Fitting a nanobody to a tail assembly chaperone

How do you grip a surface that is greasy and charged at once? The target here, a tail assembly chaperone from Micrococcales, presents helices in which methionine, phenylalanine and leucine lie close to aspartate and glutamine, with proline-rich loops alongside. A binder has to cover nonpolar surface while finding partners for any polar groups it takes away from water.

The target sequence: MPNIPAGAKTPQDHKPEAFKPKVEKVDIELPDGTDDNGDPQTRTVPGRRVTMPVTVGGTIDVEVPDEALDDFEVLDDIRAVQDDNDASRLPSLLRRLVGDQYRDVLKALKGPNGRVTTEAGSTFVMDLFAALSPNS

The starting nanobody: QVQLQESGGGLVQPGGSLRLSCAASGFNILFNWMSWVRQAPGEGREWVSSISPGSGYTYYADSVKGRFTIARDNVKNTLYLLMDSLKSDDTAVYYCARSRFKGDFDSWGQGTQVTVSS

Predicted structure:
Amino acid sequence: MPNIPAGAKTPQDHKPEAFKPKVEKVDIELPDGTDDNGDPQTRTVPGRRVTMPVTVGGTIDVEVPDEALDDFEVLDDIRAVQDDNDASRLPSLLRRLVGDQYRDVLKALKGPNGRVTTEAGSTFVMDLFAALSPNS
Amino acid sequence: QVQLQESGGGLVQPGGSLRLSCAASGFNILFNWMSWVRQAPGEGREWVSSISPGSGYTYYADSVKGRFTIARDNVKNTLYLLMDSLKSDDTAVYYCARSRFKGDFDSWGQGTQVTVSS
């Protein structure tokens, strides 16, 4: 193994390969108003289910419609994070990607003190976004 | 402004090792896909390795799996390629690259030459 400089970390030292998010193409049911009888309607759209590691031994599934990535405000959030190093955009990016699942995601990320640390939240959002745009 | 500066290339014998570095400025490597891409004389560009933003999952071309290790130091904002068991086929200019999305490189360094010769 080549000598790794002090302070540098390989991802396998922290995250074994078995913890990579898994991505599956799925059909997603989204709310689509009500009909004339007041009954809830849905529409079916293509998307991805991403199985995310959130704790040692634990996972959460999130479903992200493909259309969520075709969003001018998602583009704006991503560019600010990547070009301006503006991590404060990461909560809104998460909301736009996962929609109504946002509270469930935060619940899964809470630590023992009942808080989601900025590190845990940032890592989750970046891992989710990376899984949705995997390197080819 | 985005800048990528590769270093650490050189002449090495087959079976030898090298460590390449890429100092990044103007953006945070933690939030970006970072990759190594190489180009041998008379050849097209060949993807070598990538590291994802966030947790930093690693990906390798089949030709380098088990021999090369991509690493990053988020404090120094620096990407590394640790190359072991080098072969003559690894002779190339090695480039550090950033992508906003996987497979869509928008920034490149100037490259560093690696030559593996007996």
């Amino acid at each position: 193994m080549p000598n790794i400089p002090a302070g540098a970390k390989t991802p396998q030292d922290h995250k074994p390969e078995a913890f990579k998010p898994k991505v599956e193409k799925v059909d997603i049911e989204l709310p689509d108003g009500t009909d004339d009888n007041g009954d809830p309607q849905t529409r079916t759209v293509p998307g991805r289910r991403v199985t995310m590691p959130v704790t040692v031994g634990g996972t959460i599934d999130v479903e992200v419609p493909d259309e969520a990535l075709d969003d001018f405000e998602v583009l704006d959030d991503i560019r600010a994070v990547q070009d301006d190093n503006d991590a404060s955009r990461l909560p809104s990016l998460l909301r736009r990607l996962v929609g109504d699942q946002y509270r469930d995601v935060l619940k899964a990320l809470k630590g023992p003190n009942g808080r989601v640390t900025t590190e845990a939240g940032s890592t989750f959002v970046m891992d989710l976004f990376a899984a949705l745009s995997p390197n080819s | 402004q985005v800048q990528l500066q590769e270093s650490g290339g050189g002449l090495v014998q087959p079976g030898g090792s090298l460590r390449l570095s890429c100092a990044a400025s103007g953006f945070n490597i933690l939030f970006n896909w970072m990759s190594w891409v190489r180009q041998a004389p008379g050849e097209g560009r060949e993807w070598v390795s990538s590291i994802s933003p966030g947790s930093g999952y690693t990906y390798y071309a089949d030709s380098v799996k088990g021999r090369f290790t991509i690493a990053r130091d988020n404090v120094k904002n620096t990407l590394y390629l640790l190359m072991d068991s080098l072969k003559s086929d690894d002779t190339a200019v090695y480039y550090c690259a950033r992508s906003r999305f996987k497979g869509d490189f928008d920034s490149w360094g100037q490259g560093t030459q690696v030559t593996v010769s007996s």

Every structure and outcome below is a computer prediction, and none has been measured. Residues are numbered sequentially along each chain, without an antibody numbering scheme. Each design is made from, and compared with, the best so far, called the parent.

Q: What does K102F do in CDR3, the nanobody's third binding loop?

A: Predicted affinity increases, and this design becomes the parent. Lys102 lies against the target's Ser133 and Asn135, hydrogen bonding to the latter's backbone. Phe102 instead meets target Phe129, while its binder neighbour Phe101 gains contact with target Ile78 and Gln82. Covering nonpolar helix surface may be worth more than holding the target's polar tail.

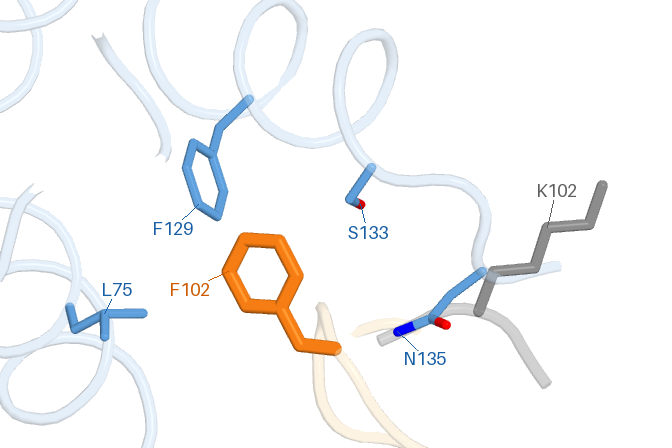
K102F, with the old binder laid onto the new pose, shows the old side chain in gray, the new in orange, and target Leu75, Phe129, Ser133 and Asn135 in blue. Throughout, dashed lines are the polar contacts of just the one model drawn; the text follows the consensus of the predictions, so the two can differ.

Q: How does P53A/R100F, spanning CDR2 and CDR3, fare?

A: Predicted affinity decreases sharply, so the parent stays. The binder's Pro53 rests on target Met126 and Ala130, but alanine reaches only Met126. Phe100 finds target Leu75 and Arg79, at the price of arginine's salt bridge to Asp83 and a backbone hydrogen bond to Asn135. Either edit could be responsible.

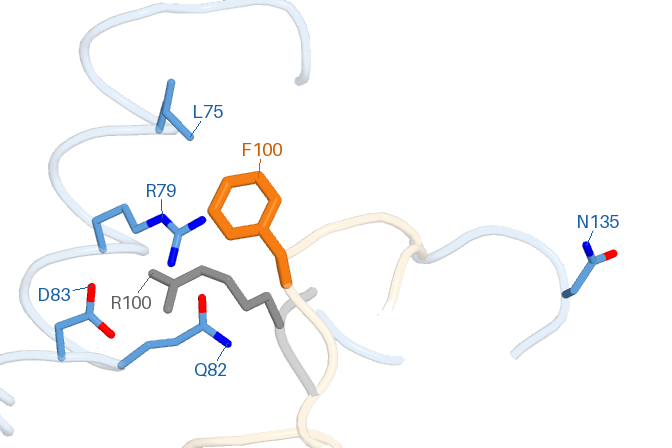
R100F is shown with target Leu75, Arg79, Gln82, Asp83 and Asn135.

Q: What about L30F/G103F, which puts phenylalanine in both CDR1 and CDR3?

A: The pair increases predicted affinity, and both edits carry forward. Leu30 has no steady partner, whereas Phe30 lies on Ser122 and Thr123 in a target helix. Gly103 only grazes target Asn135, and Phe103 makes no lasting contact. The added reach at position 30 is a tempting explanation, but the pose also shifts and neither edit is tested alone.

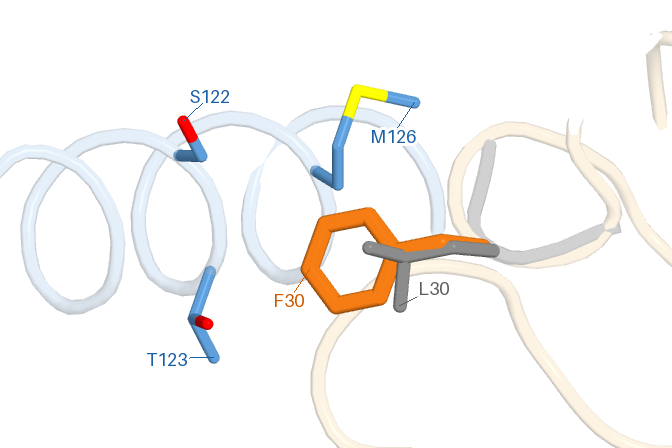
L30F is shown beside target Ser122, Thr123 and Met126.

Q: What follows from the polar edits P53Q/R100D/F102N?

A: A large decrease in predicted affinity rules them out. Gln53 keeps proline's contacts and adds hydrogen bonds to target Gln82 and the Met126 backbone, while position 102 is marginal before and after. In the shifted pose, however, Asp100 loses arginine's hold on target Gln82 and Asp83. Swapping a positive charge for a negative one near an aspartate is a plausible part of the cost.

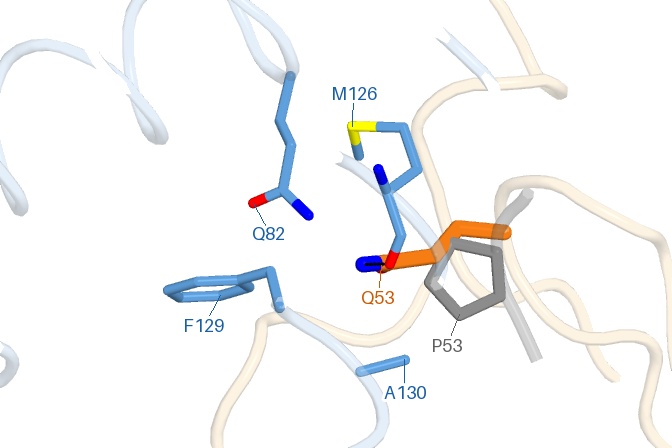
P53Q appears among target Gln82, Met126, Phe129 and Ala130.

Q: Does N28T in CDR1 make a difference?

A: Predicted affinity is about the same, and the parent keeps Asn28. Both residues hydrogen bond to Asn85 in a target loop, and threonine adds a bond through its backbone. Either small polar side chain appears to serve.

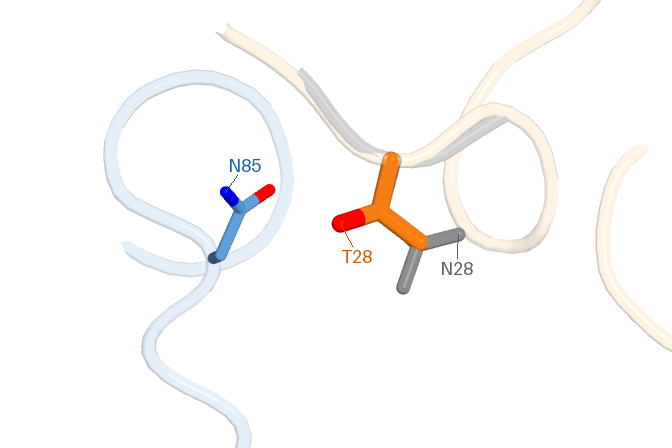
N28T is drawn next to target Asn85.

Q: What happens with F31Y/F101W/F102Q?

A: Predicted affinity increases, making this the new parent. Tyr31 retains phenylalanine's contacts with target Val81 and Met126 and its backbone hydrogen bond to Gln82, trading Leu90 for packing against Gln82. Trp101 keeps target Phe129 and Pro134 and extends to Leu69, Leu132 and Ser133. Gln102, like Phe102 in the parent, merely brushes target Ser133.

The binder's Asn32 and Arg100 also gain hydrogen bonds to target Gln82. Broader nonpolar coverage and a fuller polar network could both help, so the credit belongs to the combination.

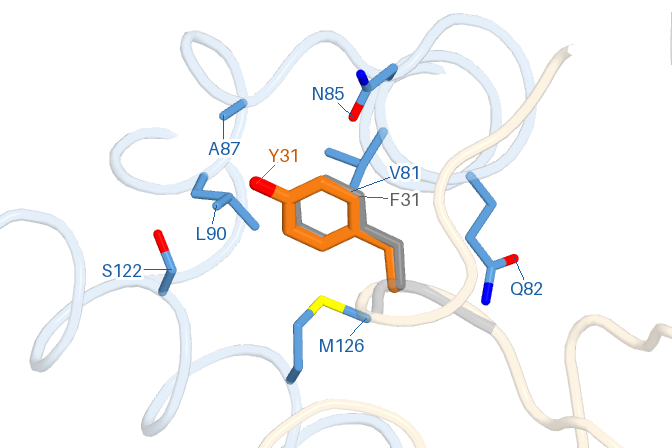
F31Y is shown with target residues including Val81, Gln82, Leu90 and Met126.

Q: How does the interface respond to Y31S/W33V/S55Y?

A: Predicted affinity decreases steeply, and the edits are dropped. In the parent, Tyr31 covers target Val81, Gln82 and Met126, Trp33 rests on Ala130, and Ser55 hydrogen bonds to Asp127. The new design cannot be placed reliably, so its contacts are unknown. Shrinking the aromatics while enlarging the serine may spoil the fit in several places.

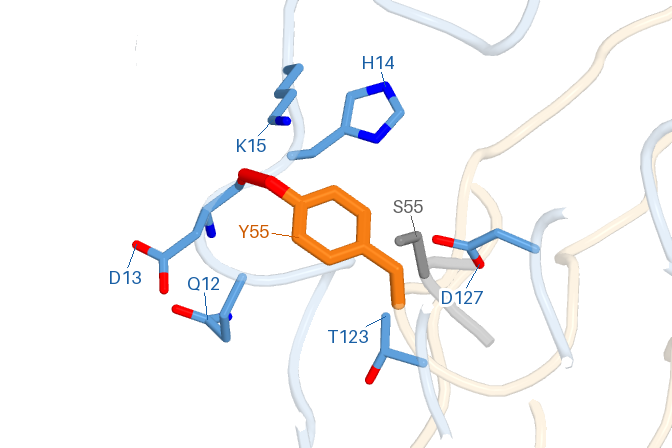
S55Y is drawn with target residues including Gln12, Lys15, Thr123 and Asp127.

Q: What is the effect of Y57R in CDR2?

A: It decreases predicted affinity, so Tyr57 stays. The tyrosine lies against target Gln12, Phe19, Lys20 and Pro21 and hydrogen bonds to the Phe19 backbone. Arginine retains only Lys20. A flexible, positive side chain beside a lysine is probably a poor substitute for a flat ring.

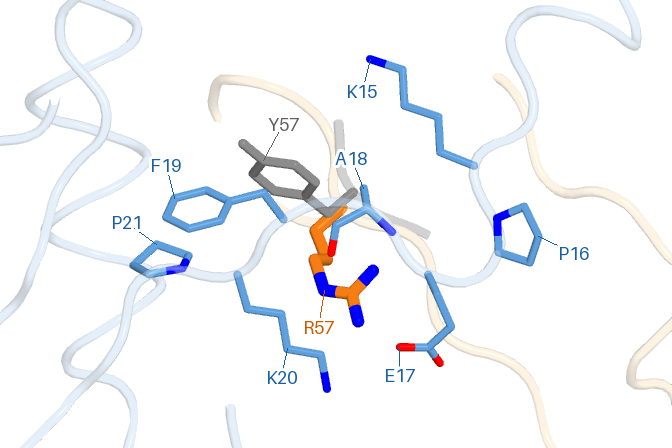
Y57R appears along the target stretch from Lys15 to Pro21.

Q: And G56I, one position earlier?

A: The design is set aside after a large decrease in predicted affinity. Gly56 only skims target Pro11 and Gln12. Ile56 contacts target Pro21 and Asp127, but the pose moves and the binder's Arg100 leaves target Phe129. The loop may need glycine's flexibility or its small size.

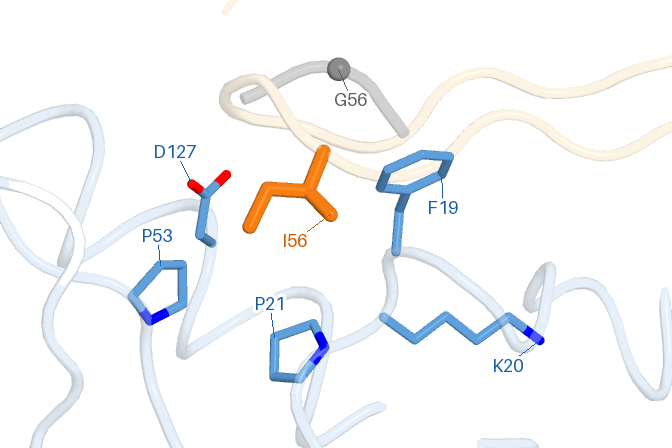
G56I, with the old binder laid onto the new pose, is shown near target Phe19, Lys20, Pro21 and Asp127.

Q: What does G54E do in the same loop?

A: Predicted affinity decreases greatly, and the parent stands. Gly54 sits just at the surface of target Thr123, Met126 and Asp127. Glutamate hydrogen bonds to Ser122 and Thr123 and presses on Met126, but the binder shifts: its Phe30 loses Thr123, and its Ser55 loses the backbone bond to Asp127. The new contacts seem to displace better ones, and an acid near Asp127 may add repulsion.

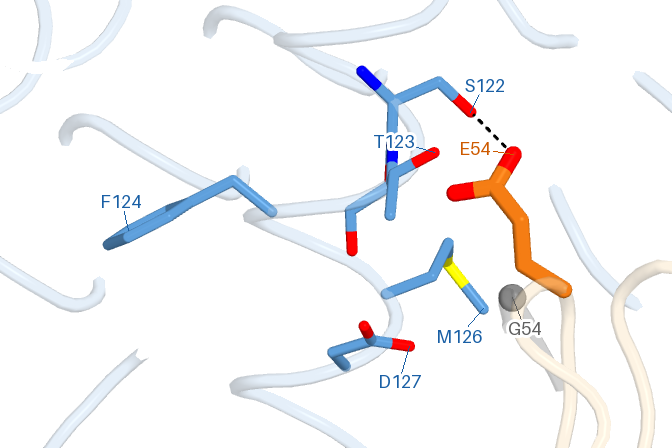
G54E is shown against target Ser122, Thr123, Met126 and Asp127.

Q: How does CDR3 take R100F/W101F/F103G?

A: Predicted affinity decreases, and none of the edits is kept. Phe100 spreads over target Leu75, Ile78, Arg79, Gln82 and Phe129 but gives up the hydrogen bonds to Gln82 and the salt bridge to Asp83. Phe101 falls short of target Leu69 and Leu132, and position 103 has little contact either way. The new packing apparently fails to repay the combined losses.

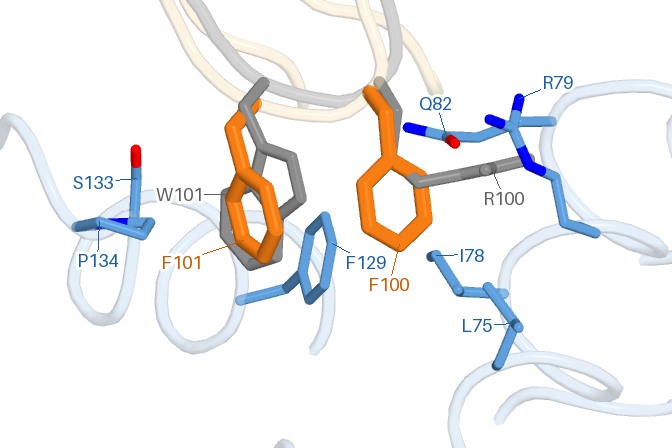
R100F/W101F is drawn with target residues including Ile78, Gln82, Phe129 and Pro134.

Q: What if the combination is Y57P/R100F/W101F?

A: This also decreases predicted affinity, leaving the parent in place. Pro57 touches target Ala18 and Lys20, losing the rest of tyrosine's contacts. Phe100 again trades polar bonds for packing, and Phe101 again misses the target's leucines. With the pose shifting too, the cost cannot be divided among the edits.

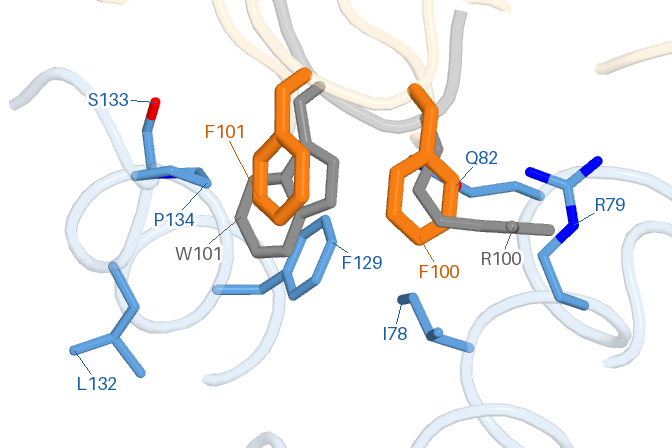
R100F/W101F appears with target residues including Arg79, Gln82, Phe129 and Leu132.

Q: What does W101Y do on its own?

A: Predicted affinity hardly moves, and Trp101 is retained. Tyrosine holds target Phe129, Ser133 and Pro134 while letting go of Leu69 and Leu132. Those leucine contacts therefore look dispensable, at least with tyrosine here, which cautions against crediting tryptophan alone for the earlier gain.

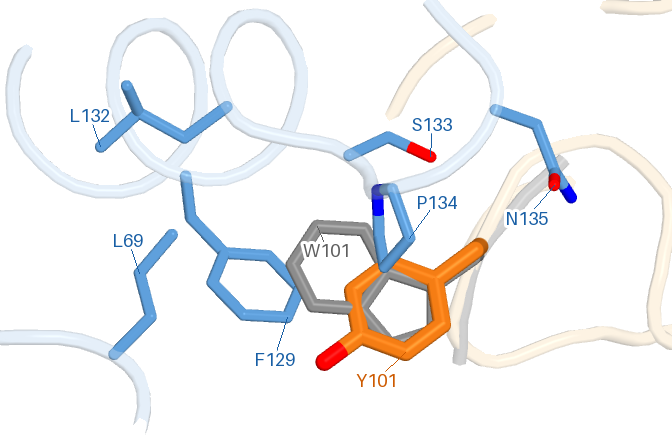
W101Y is shown with target Leu69, Phe129 and Leu132 through Asn135.

Q: And in company, as G54L/Y57D/W101Y?

A: Now there is a large decrease in predicted affinity, and the design is discarded. No trustworthy pose emerges, so new contacts cannot explain it. Since W101Y alone is tolerated, suspicion falls on CDR2, where leucine adds bulk next to a target helix and aspartate removes the ring lying on target Phe19 through Pro21.

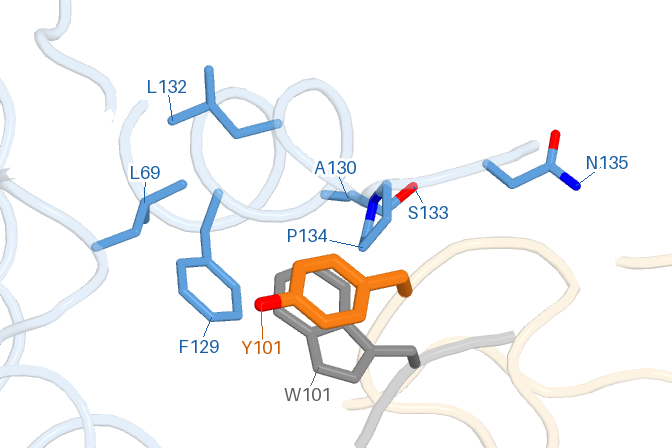
W101Y is drawn near target residues including Leu69, Phe129, Ala130 and Pro134.

Q: What comes of N32L in CDR1?

A: Predicted affinity is essentially unchanged, so Asn32 remains. Leucine still lies against target Gln82 but cannot hydrogen bond to its backbone, and the binder's Arg100 loses its own backbone bond to Gln82. Meanwhile, binder Tyr31 gains target Leu90. Either packing compensates or those bonds contribute little.

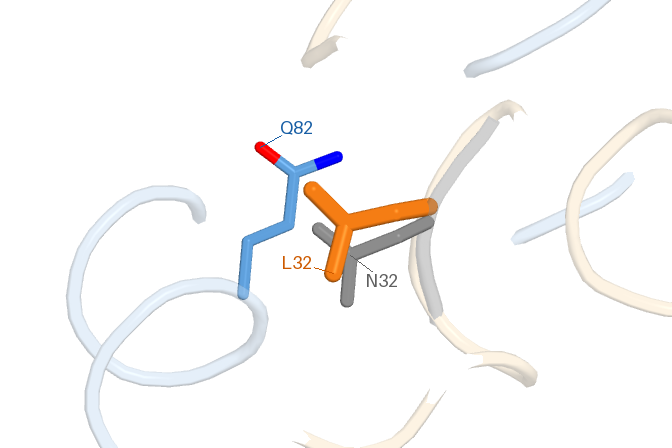
N32L is shown beside target Gln82.

Q: How do the charge changes of S55R/Y57D/R98H play out?

A: They decrease predicted affinity severely and are not carried forward. Arg55 keeps the backbone hydrogen bond to target Asp127 and reaches Phe19 and Lys20, but serine's side-chain bond is gone. Asp57 contacts only target Lys20, and His98 loses the salt bridge to target Asp83. Putting opposite charges near each other does not appear to make up for the lost fit.

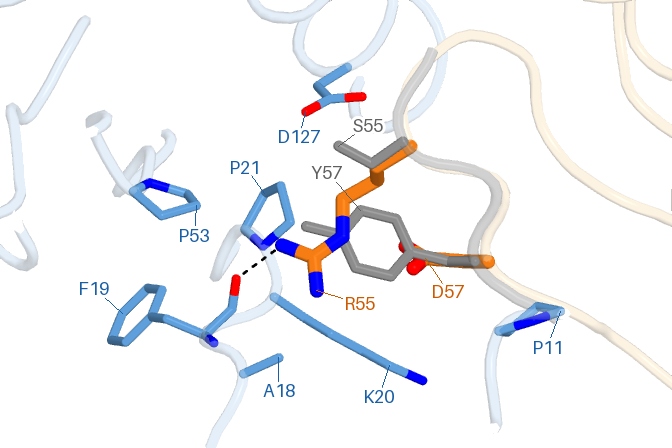
S55R/Y57D appears with target residues including Phe19, Lys20, Pro21 and Asp127.

Q: What happens when Y57F removes just the hydroxyl?

A: Predicted affinity stays about level, and the parent is kept. Phe57 still covers target Phe19, Lys20 and Pro21, exchanges Gln12 for Lys15, and loses the hydrogen bond to the Phe19 backbone. The ring seems to be what counts. The salt bridge from binder Arg100 to target Asp83 also disappears, suggesting that this bridge alone does not explain the setbacks in designs that replace Arg100.

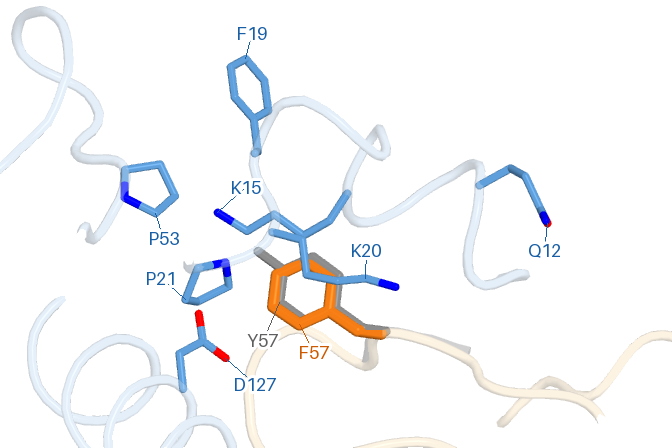
Y57F is shown with target residues including Gln12, Lys15, Phe19, Lys20 and Pro21.

The best design overall is the one produced by F31Y/F101W/F102Q. It differs from the start by L30F/F31Y/F101W/K102Q/G103F, has much higher predicted affinity, and forms a confidently modelled interface.

Its sequence: QVQLQESGGGLVQPGGSLRLSCAASGFNIFYNWMSWVRQAPGEGREWVSSISPGSGYTYYADSVKGRFTIARDNVKNTLYLLMDSLKSDDTAVYYCARSRWQFDFDSWGQGTQVTVSS

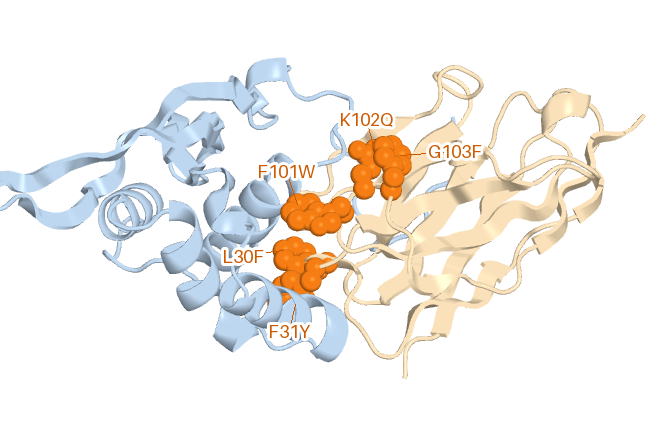
The whole complex shows the target in pale blue and the binder in pale orange, with side chains that differ from the start as orange spheres.

So what does this target want? The predictions favor aromatic rings spread across the binding loops: Phe30 on target Ser122 and Thr123, Tyr31 on Val81 and Met126, tyrosine or phenylalanine at binder position 57 on Phe19 through Pro21, and tryptophan or tyrosine at 101 on Phe129 and Pro134. The binder's Trp33 and Pro53 cover target Ala130, though neither is tested alone. Framework residues, including Arg72, Tyr80 and Leu82, hold the target's N-terminal loop and are never varied.

Among those rings, the favored design keeps polar partners: binder Ser55 for target Asp127, Arg98 for Asp83, and Arg100 for Gln82 and Asp83. Every design replacing one of them loses predicted affinity, although always alongside other edits. Binder positions 28 and 32 each tolerate the alternative tried, and 102 and 103 end up at the margin of the interface.

The predictions argue against bulky replacements for the binder's Gly54 and Gly56, and against removing the aromatic ring at 57. They favor a compact CDR2 with its glycines intact, even where a larger side chain would touch more of the target.